# Shaping a minibinder for ribosome-binding factor A

The target is ribosome-binding factor A from *Rhodopseudomonas palustris*.

Target sequence: MSRQHQKSSPPGGSTRSLRVGELIRHAVAEILAQGGVHDPVLESHLVTVPEVRMSPDLKLATIYVMPLGGRDEKLVIDALEHHKRFLRGEIAHRVNLKFAPELRFRIDERFAEAERIDKLLRSPAVQKDLEPNSDQD

Starting binder sequence: MSAREMTPEDFLEIALFFLKKSKEHAKSDPKMGELYYIIKEQLVKYVKAKFSEEETEKVLAKVEEADAQ

Predicted starting complex, target first:
Amino acid sequence: MSRQHQKSSPPGGSTRSLRVGELIRHAVAEILAQGGVHDPVLESHLVTVPEVRMSPDLKLATIYVMPLGGRDEKLVIDALEHHKRFLRGEIAHRVNLKFAPELRFRIDERFAEAERIDKLLRSPAVQKDLEPNSDQD
Amino acid sequence: MSAREMTPEDFLEIALFFLKKSKEHAKSDPKMGELYYIIKEQLVKYVKAKFSEEETEKVLAKVEEADAQ
């Protein structure tokens, strides 16, 4: 339901913080999907970005990430931290921010299905997307 | 299997899994439902970035069809 038309708003700065967080989440997800960081760990893992939470003053962005399958979480965090300055610059450019927030990376612990996803990633049946009558080797 | 070796069908299977999780949580935990959907959307971005339109057309159509149900 669009709740009550005049529902009292949550804390005032939270709307702007939510918008900036969503813009940064989208930017980071795009950078990672396009291989823009050029790091072997980040290029070899499906790293999703479920949420970005901004500090109230917008000076810190906490970027929650989930490497699919739960694999190599520390390696992924370490890789993201090593490229922190590059990511800050890319985020500022794509989101058109006057200043780039500091970045902090955290594993998103809310997803309990990591083991199920790992099983899906190991499934042998998925090699059938190229049908035999295509020129596949 | 690393992300470098995944096929479009691998992505489809995982995308459909997260779409199912999103729909399962829609009433009981709408926030988690939203987060699962966001993950599905990010998998679609990976597919579009990693493969050509020709390679992905059927996979993306299946995701869209499942999404509309």

All structures and binding changes described here are computed predictions, not laboratory measurements.

## The second helix beside the target's 46–50 loop

After the mutations F18Y in its first helix and Q42N and Y46V in its second, how well does the binder bind? Probably far less well. Originally, F18 meets target M66, L68 and I117, while Q42 and Y46 hydrogen-bond to the target backbone at V49 and V47, respectively. The variant cannot be placed reliably, and no single mutation can be blamed. The starting design remains the parent sequence, the best so far, on which each round builds.

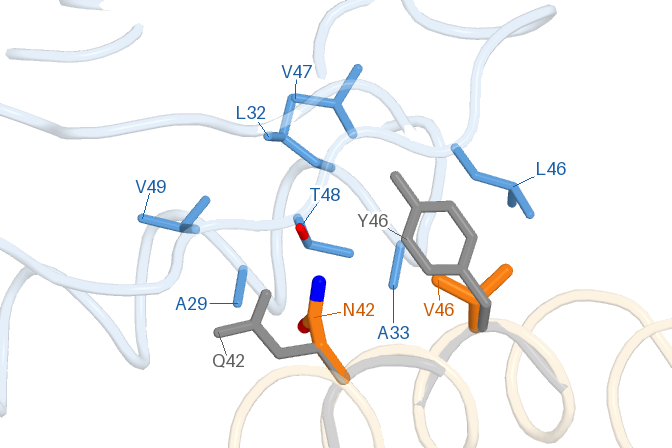
Q42N and Y46V are laid onto the parent's pose near target L46, V47 and V49, with old side chains gray, new ones orange and target residues blue. In every panel, a dashed line is a polar contact in that particular model; some don't hold up in repeat predictions, and the text doesn't count them.

Relative to the parent sequence, is the K45E and Y46V variant a tighter or a looser binder? Tighter, by prediction, and both mutations carry forward. Binder position 45 trades a salt bridge with target E30 for a glancing contact with A33. Valine keeps target A33 and L46 but loses L32 and the V47 hydrogen bond, while binder L43 gains target L46. These changes, mostly losses, do not readily explain the improvement.

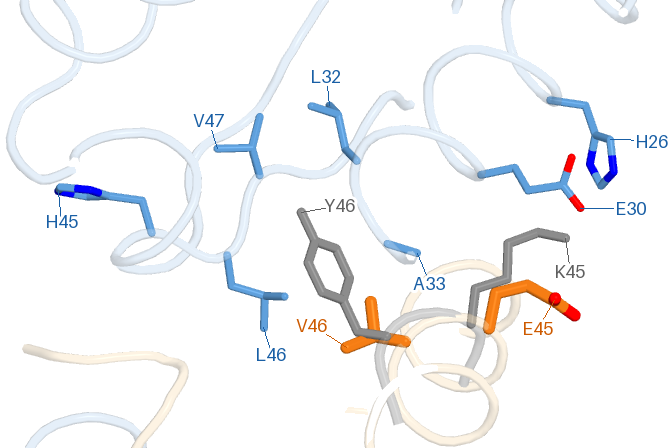
K45E and Y46V appear with target E30, L32, A33 and L46.

Can Q42I be regarded as beneficial for engaging the target? No, it is predicted to be severely detrimental. The binder's glutamine lies against target A29, T48 and V49 and hydrogen-bonds to the V49 backbone. Isoleucine's side chain cannot form that bond, which may be why no dependable binding arrangement emerges.

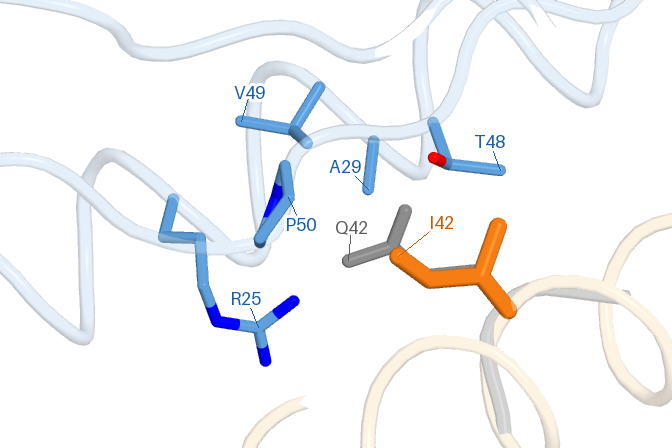
Q42I is laid onto the parent's pose beside target A29, T48 and V49.

## Hydrophobic surfaces around target L121 and F111

With I14D in the first helix, how well does the design bind? Probably much less well. Isoleucine rests against target L121, whereas aspartate only grazes target L68. Binder K21 and Y36 also lose their bonds to target E113. Burying a charge among leucines is likely costly, since nothing replaces the water it sheds.

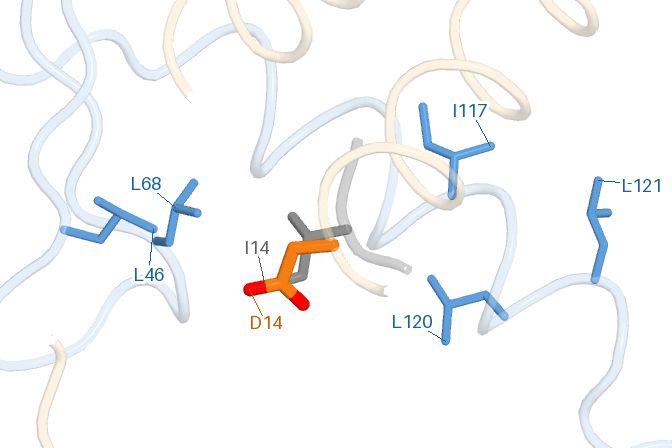
I14D is shown among target L46, L68, I117 and L121.

Does L35I, in the second helix, make a tighter or a looser binder? Looser, the prediction says. Leucine touches target P50, R110 and F111, while isoleucine keeps only P50 and F111. The two residues are the same size, so branching closer to the backbone may be what costs the R110 contact.

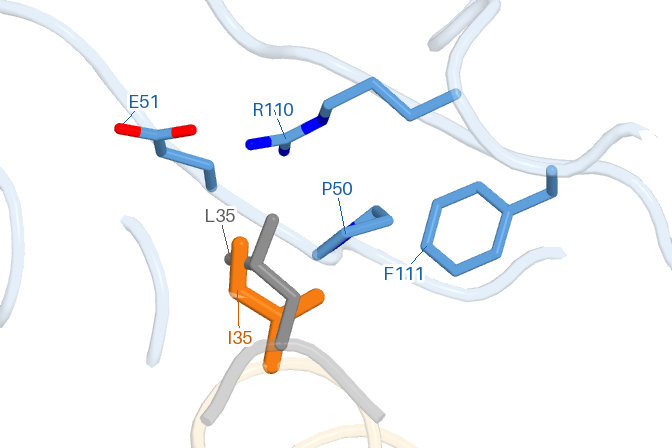
L35I appears beside target P50, R110 and F111.

Is M32F, early in the second helix, beneficial? No, it is computed to be very harmful. Phenylalanine still meets target R110 and F111, but binder K31 loses its salt bridge to target E51, and binder L35 leaves target P50. A rigid ring may displace neighbors that flexible methionine accommodates.

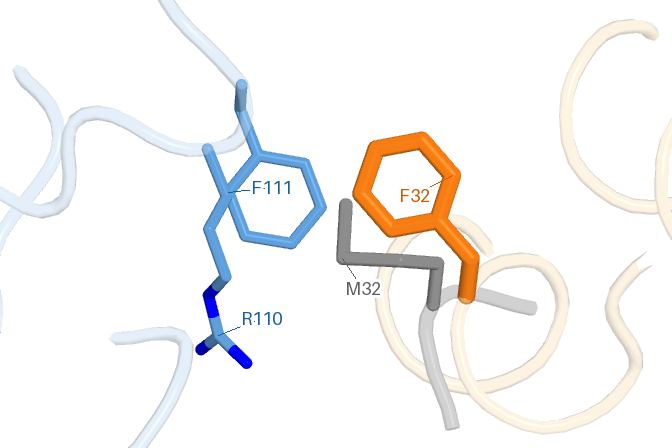
M32F is drawn with target R110 and F111.

## The middle of the second helix

After I39G and V46Y, how well does the binder hold on? Probably far less well. Binder I39 nestles among target T48, P50, M66 and F111, and V46 meets target A33 and L46; the variant has no trustworthy placement. Glycine removes a side chain and destabilizes helices, making it a plausible culprit, though this round does not separate it from the returning tyrosine.

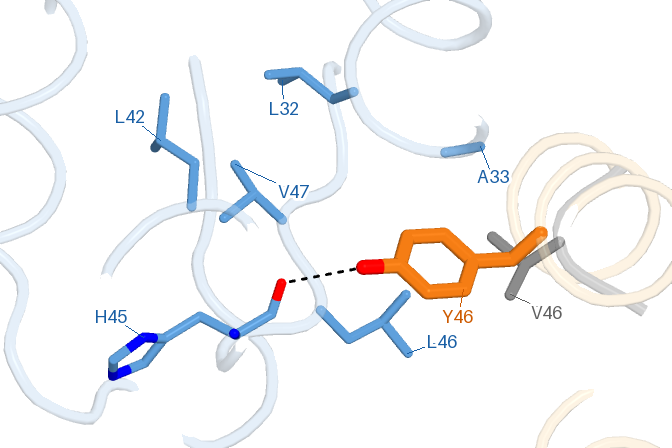
V46Y is shown near target L32, A33, L46 and V47.

Compared with the parent sequence, is the L43T variant tighter or looser? It is predicted to be tighter, and becomes the new parent. Leucine leans on target L46, whereas threonine only brushes target L46 and T48. Binder I14 now reaches that same L46, so the smaller side chain may let the first helix settle closer.

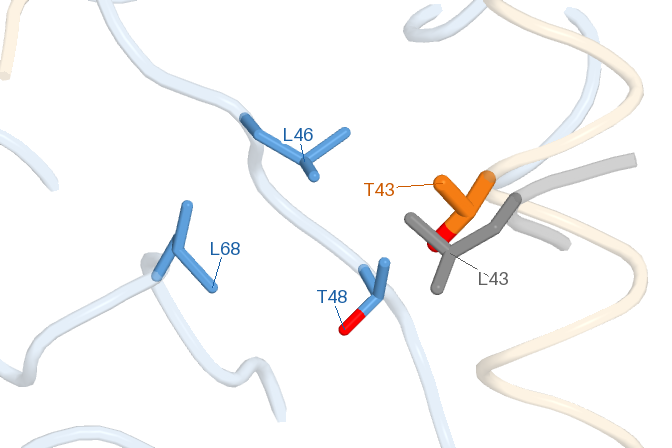
L43T appears with target L46, T48 and L68.

## Along the flanks of both helices

Can E13L with E34R be considered helpful? No, the pair is expected to weaken binding. In the first helix, E13 touches target L121, but leucine finds no lasting partner; binder position 34, in the second, has none before or after. The binder shifts, separating its I14 from target L68 and its L35 from target P50. Either mutation could be responsible.

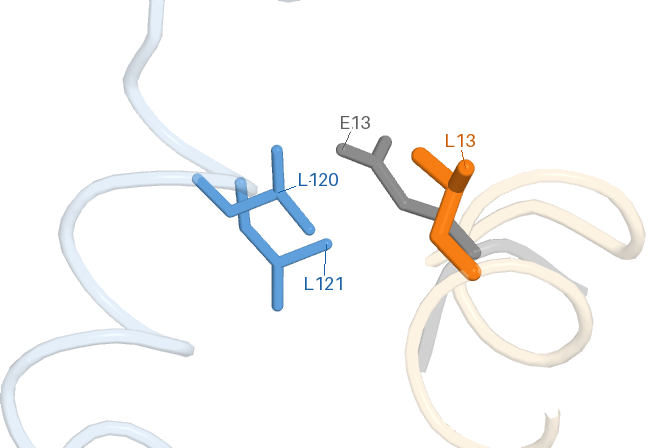
E13L is drawn beside target L120 and L121.

Following Y36H and I38V in the second helix, how well does the design bind? Probably less well. Position 36 still meets target F111, and position 38 still meets target R25. Smaller side chains may cover these partners less fully, but the contacts alone do not explain the decline.

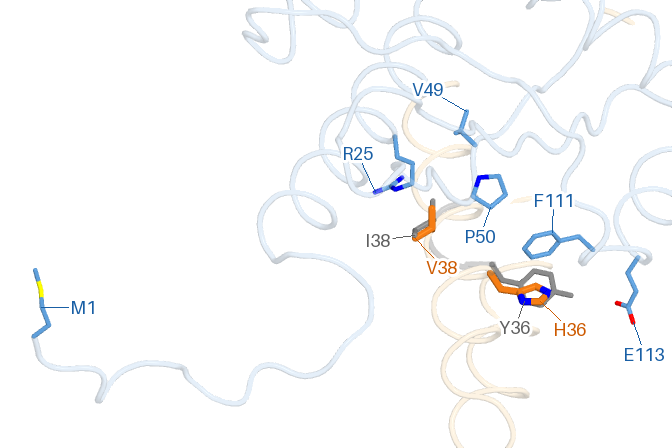
Y36H and I38V appear near target R25, P50, F111 and E113.

Is the M32W variant a tighter or a looser binder? Far looser, by prediction. Methionine fits against target R110 and F111, but with tryptophan no reliable complex emerges. Together with the phenylalanine round, this suggests the site has little room for an aromatic ring.

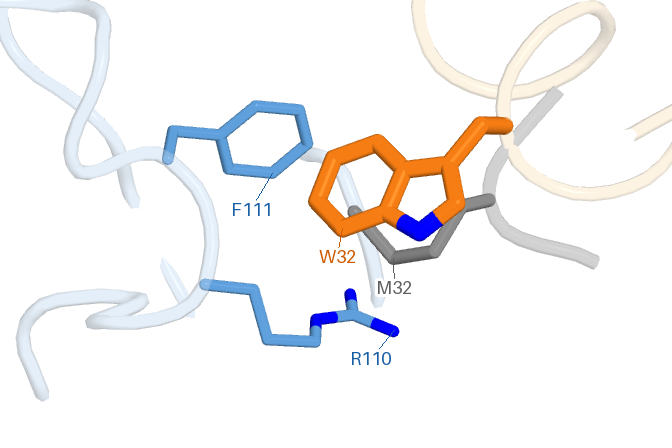
M32W is shown with target R110 and F111.

Do P30Q and E41L benefit engagement? No, they are computed to be about neutral, and the parent stays. Neither second-helix position keeps in contact with the target before or after, which probably explains the indifference.

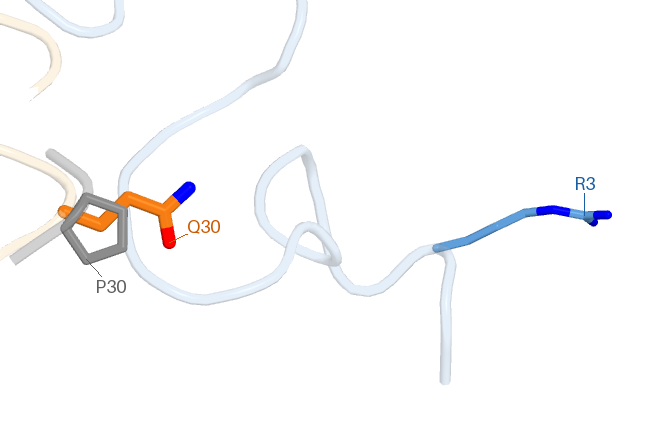
P30Q is drawn with target R3.

## The N-terminal loop and the helical faces

After S2D, E13Y and E45L, how well does the binder bind? Probably better, and all three join the parent sequence. In the N-terminal loop, D2 firms up a faint contact with target S44. Y13 extends from target L121 to I117 and L130, a hydrophobic patch suited to a broad ring. L45 rests on target A29, where glutamate had only skimmed A33. Any of these could contribute.

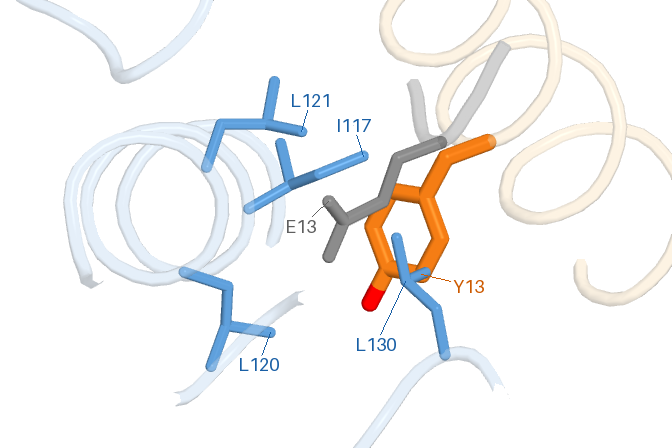
E13Y appears among target I117, L120, L121 and L130.

Do K21R and Y36V give a tighter or a looser binder? Looser, as modelled. In the first helix, K21 forms a salt bridge with target E113, whereas arginine pairs with E115. V36 retains target F111, but binder Y13 loses target I117 and L121. The change of partner may pull the first helix askew, though valine's share is unknown.

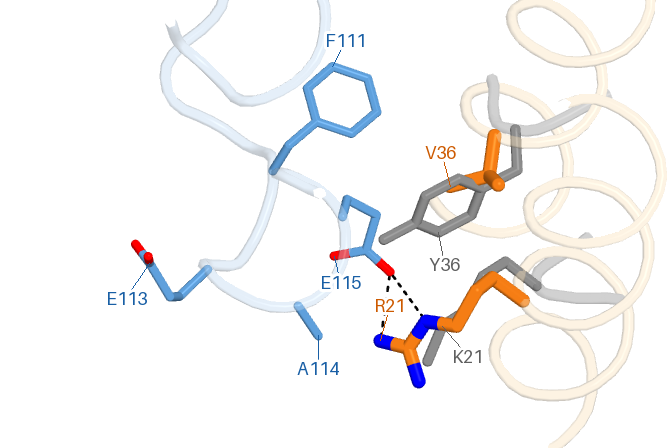
K21R and Y36V are shown with target F111, E113 and E115.

Can M1L, F17H and K58A be regarded as beneficial? No, their predicted net effect is negligible, so they are not kept. Binder position 1 retains target L121, and position 58, in the third helix, stays out of contact. Histidine exchanges phenylalanine's hold on target I117 for light touches of E115 and L120, and binder Y13 loses I117 too.

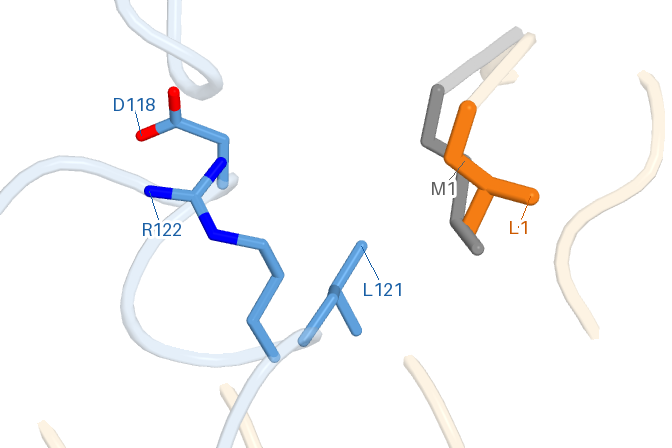
M1L is drawn beside target D118, L121 and R122.

With L35S, how well does the design bind? Probably about as well as before, so leucine stays. Serine gives up target P50, keeps F111 and hydrogen-bonds to R110, while binder K31 loses its salt bridge. The new bond may offset those losses, consistent with isoleucine faring worse without R110.

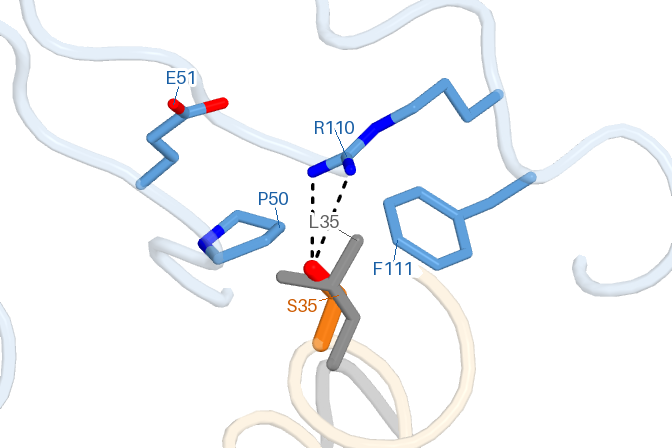
L35S appears with target P50, E51, R110 and F111.

Is the R4K and M32L variant tighter or looser than the parent? Neither; predicted affinity is about equal, and the parent stands. Binder K4 keeps target E43 but drops S44, and binder L32 keeps target F111 but drops R110. Target E113 swaps a salt bridge with binder K21 for a hydrogen bond with binder Y36. Leucine apparently fits where aromatic rings do not.

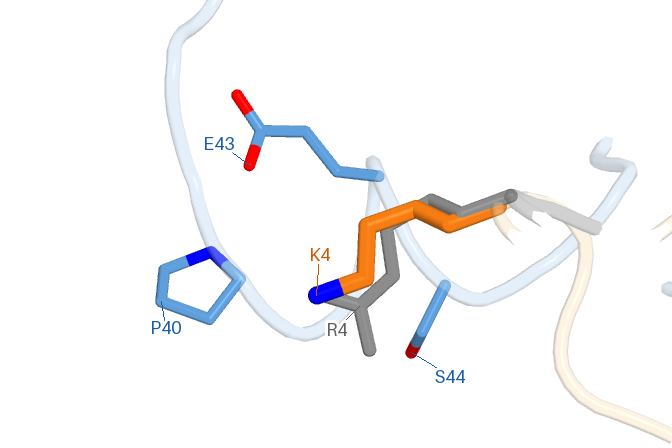
R4K is shown near target P40, E43 and S44.

## The whole interface

The best design carries S2D, E13Y, L43T, K45L (by way of glutamate) and Y46V, and is predicted to bind far better than the starting binder.

Final binder sequence: MDAREMTPEDFLYIALFFLKKSKEHAKSDPKMGELYYIIKEQTVLVVKAKFSEEETEKVLAKVEEADAQ

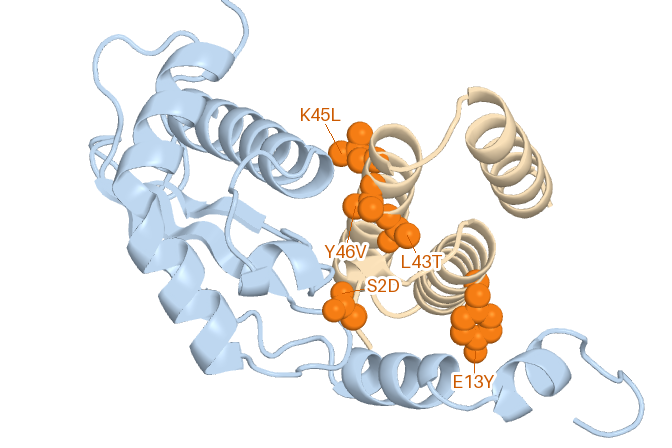
The final complex shows the target in pale blue and the binder in pale orange, with side chains that differ from the start as orange spheres.

The predictions favor a hydrophobic face spanning two binder helices: I14 and F18 against target L68 and its neighbors, and I39 among target T48, P50, M66 and F111. Beside these, they favor glutamine at binder position 42, bonding to the target's V49 backbone.

Near target R110 and F111, binder position 32 suits a nonaromatic hydrophobic residue, and position 35 suits leucine or serine, both of which engage R110. Threonine is preferred to leucine at 43. Binder D2, Y13, L45 and V46 are favored only as parts of combinations, and the case for keeping K21, Y36 and I38 also rests on combined mutations.

The predictions argue against aspartate at binder position 14, aromatic rings at 32, isoleucine at 35 or 42 and, less certainly, glycine at 39.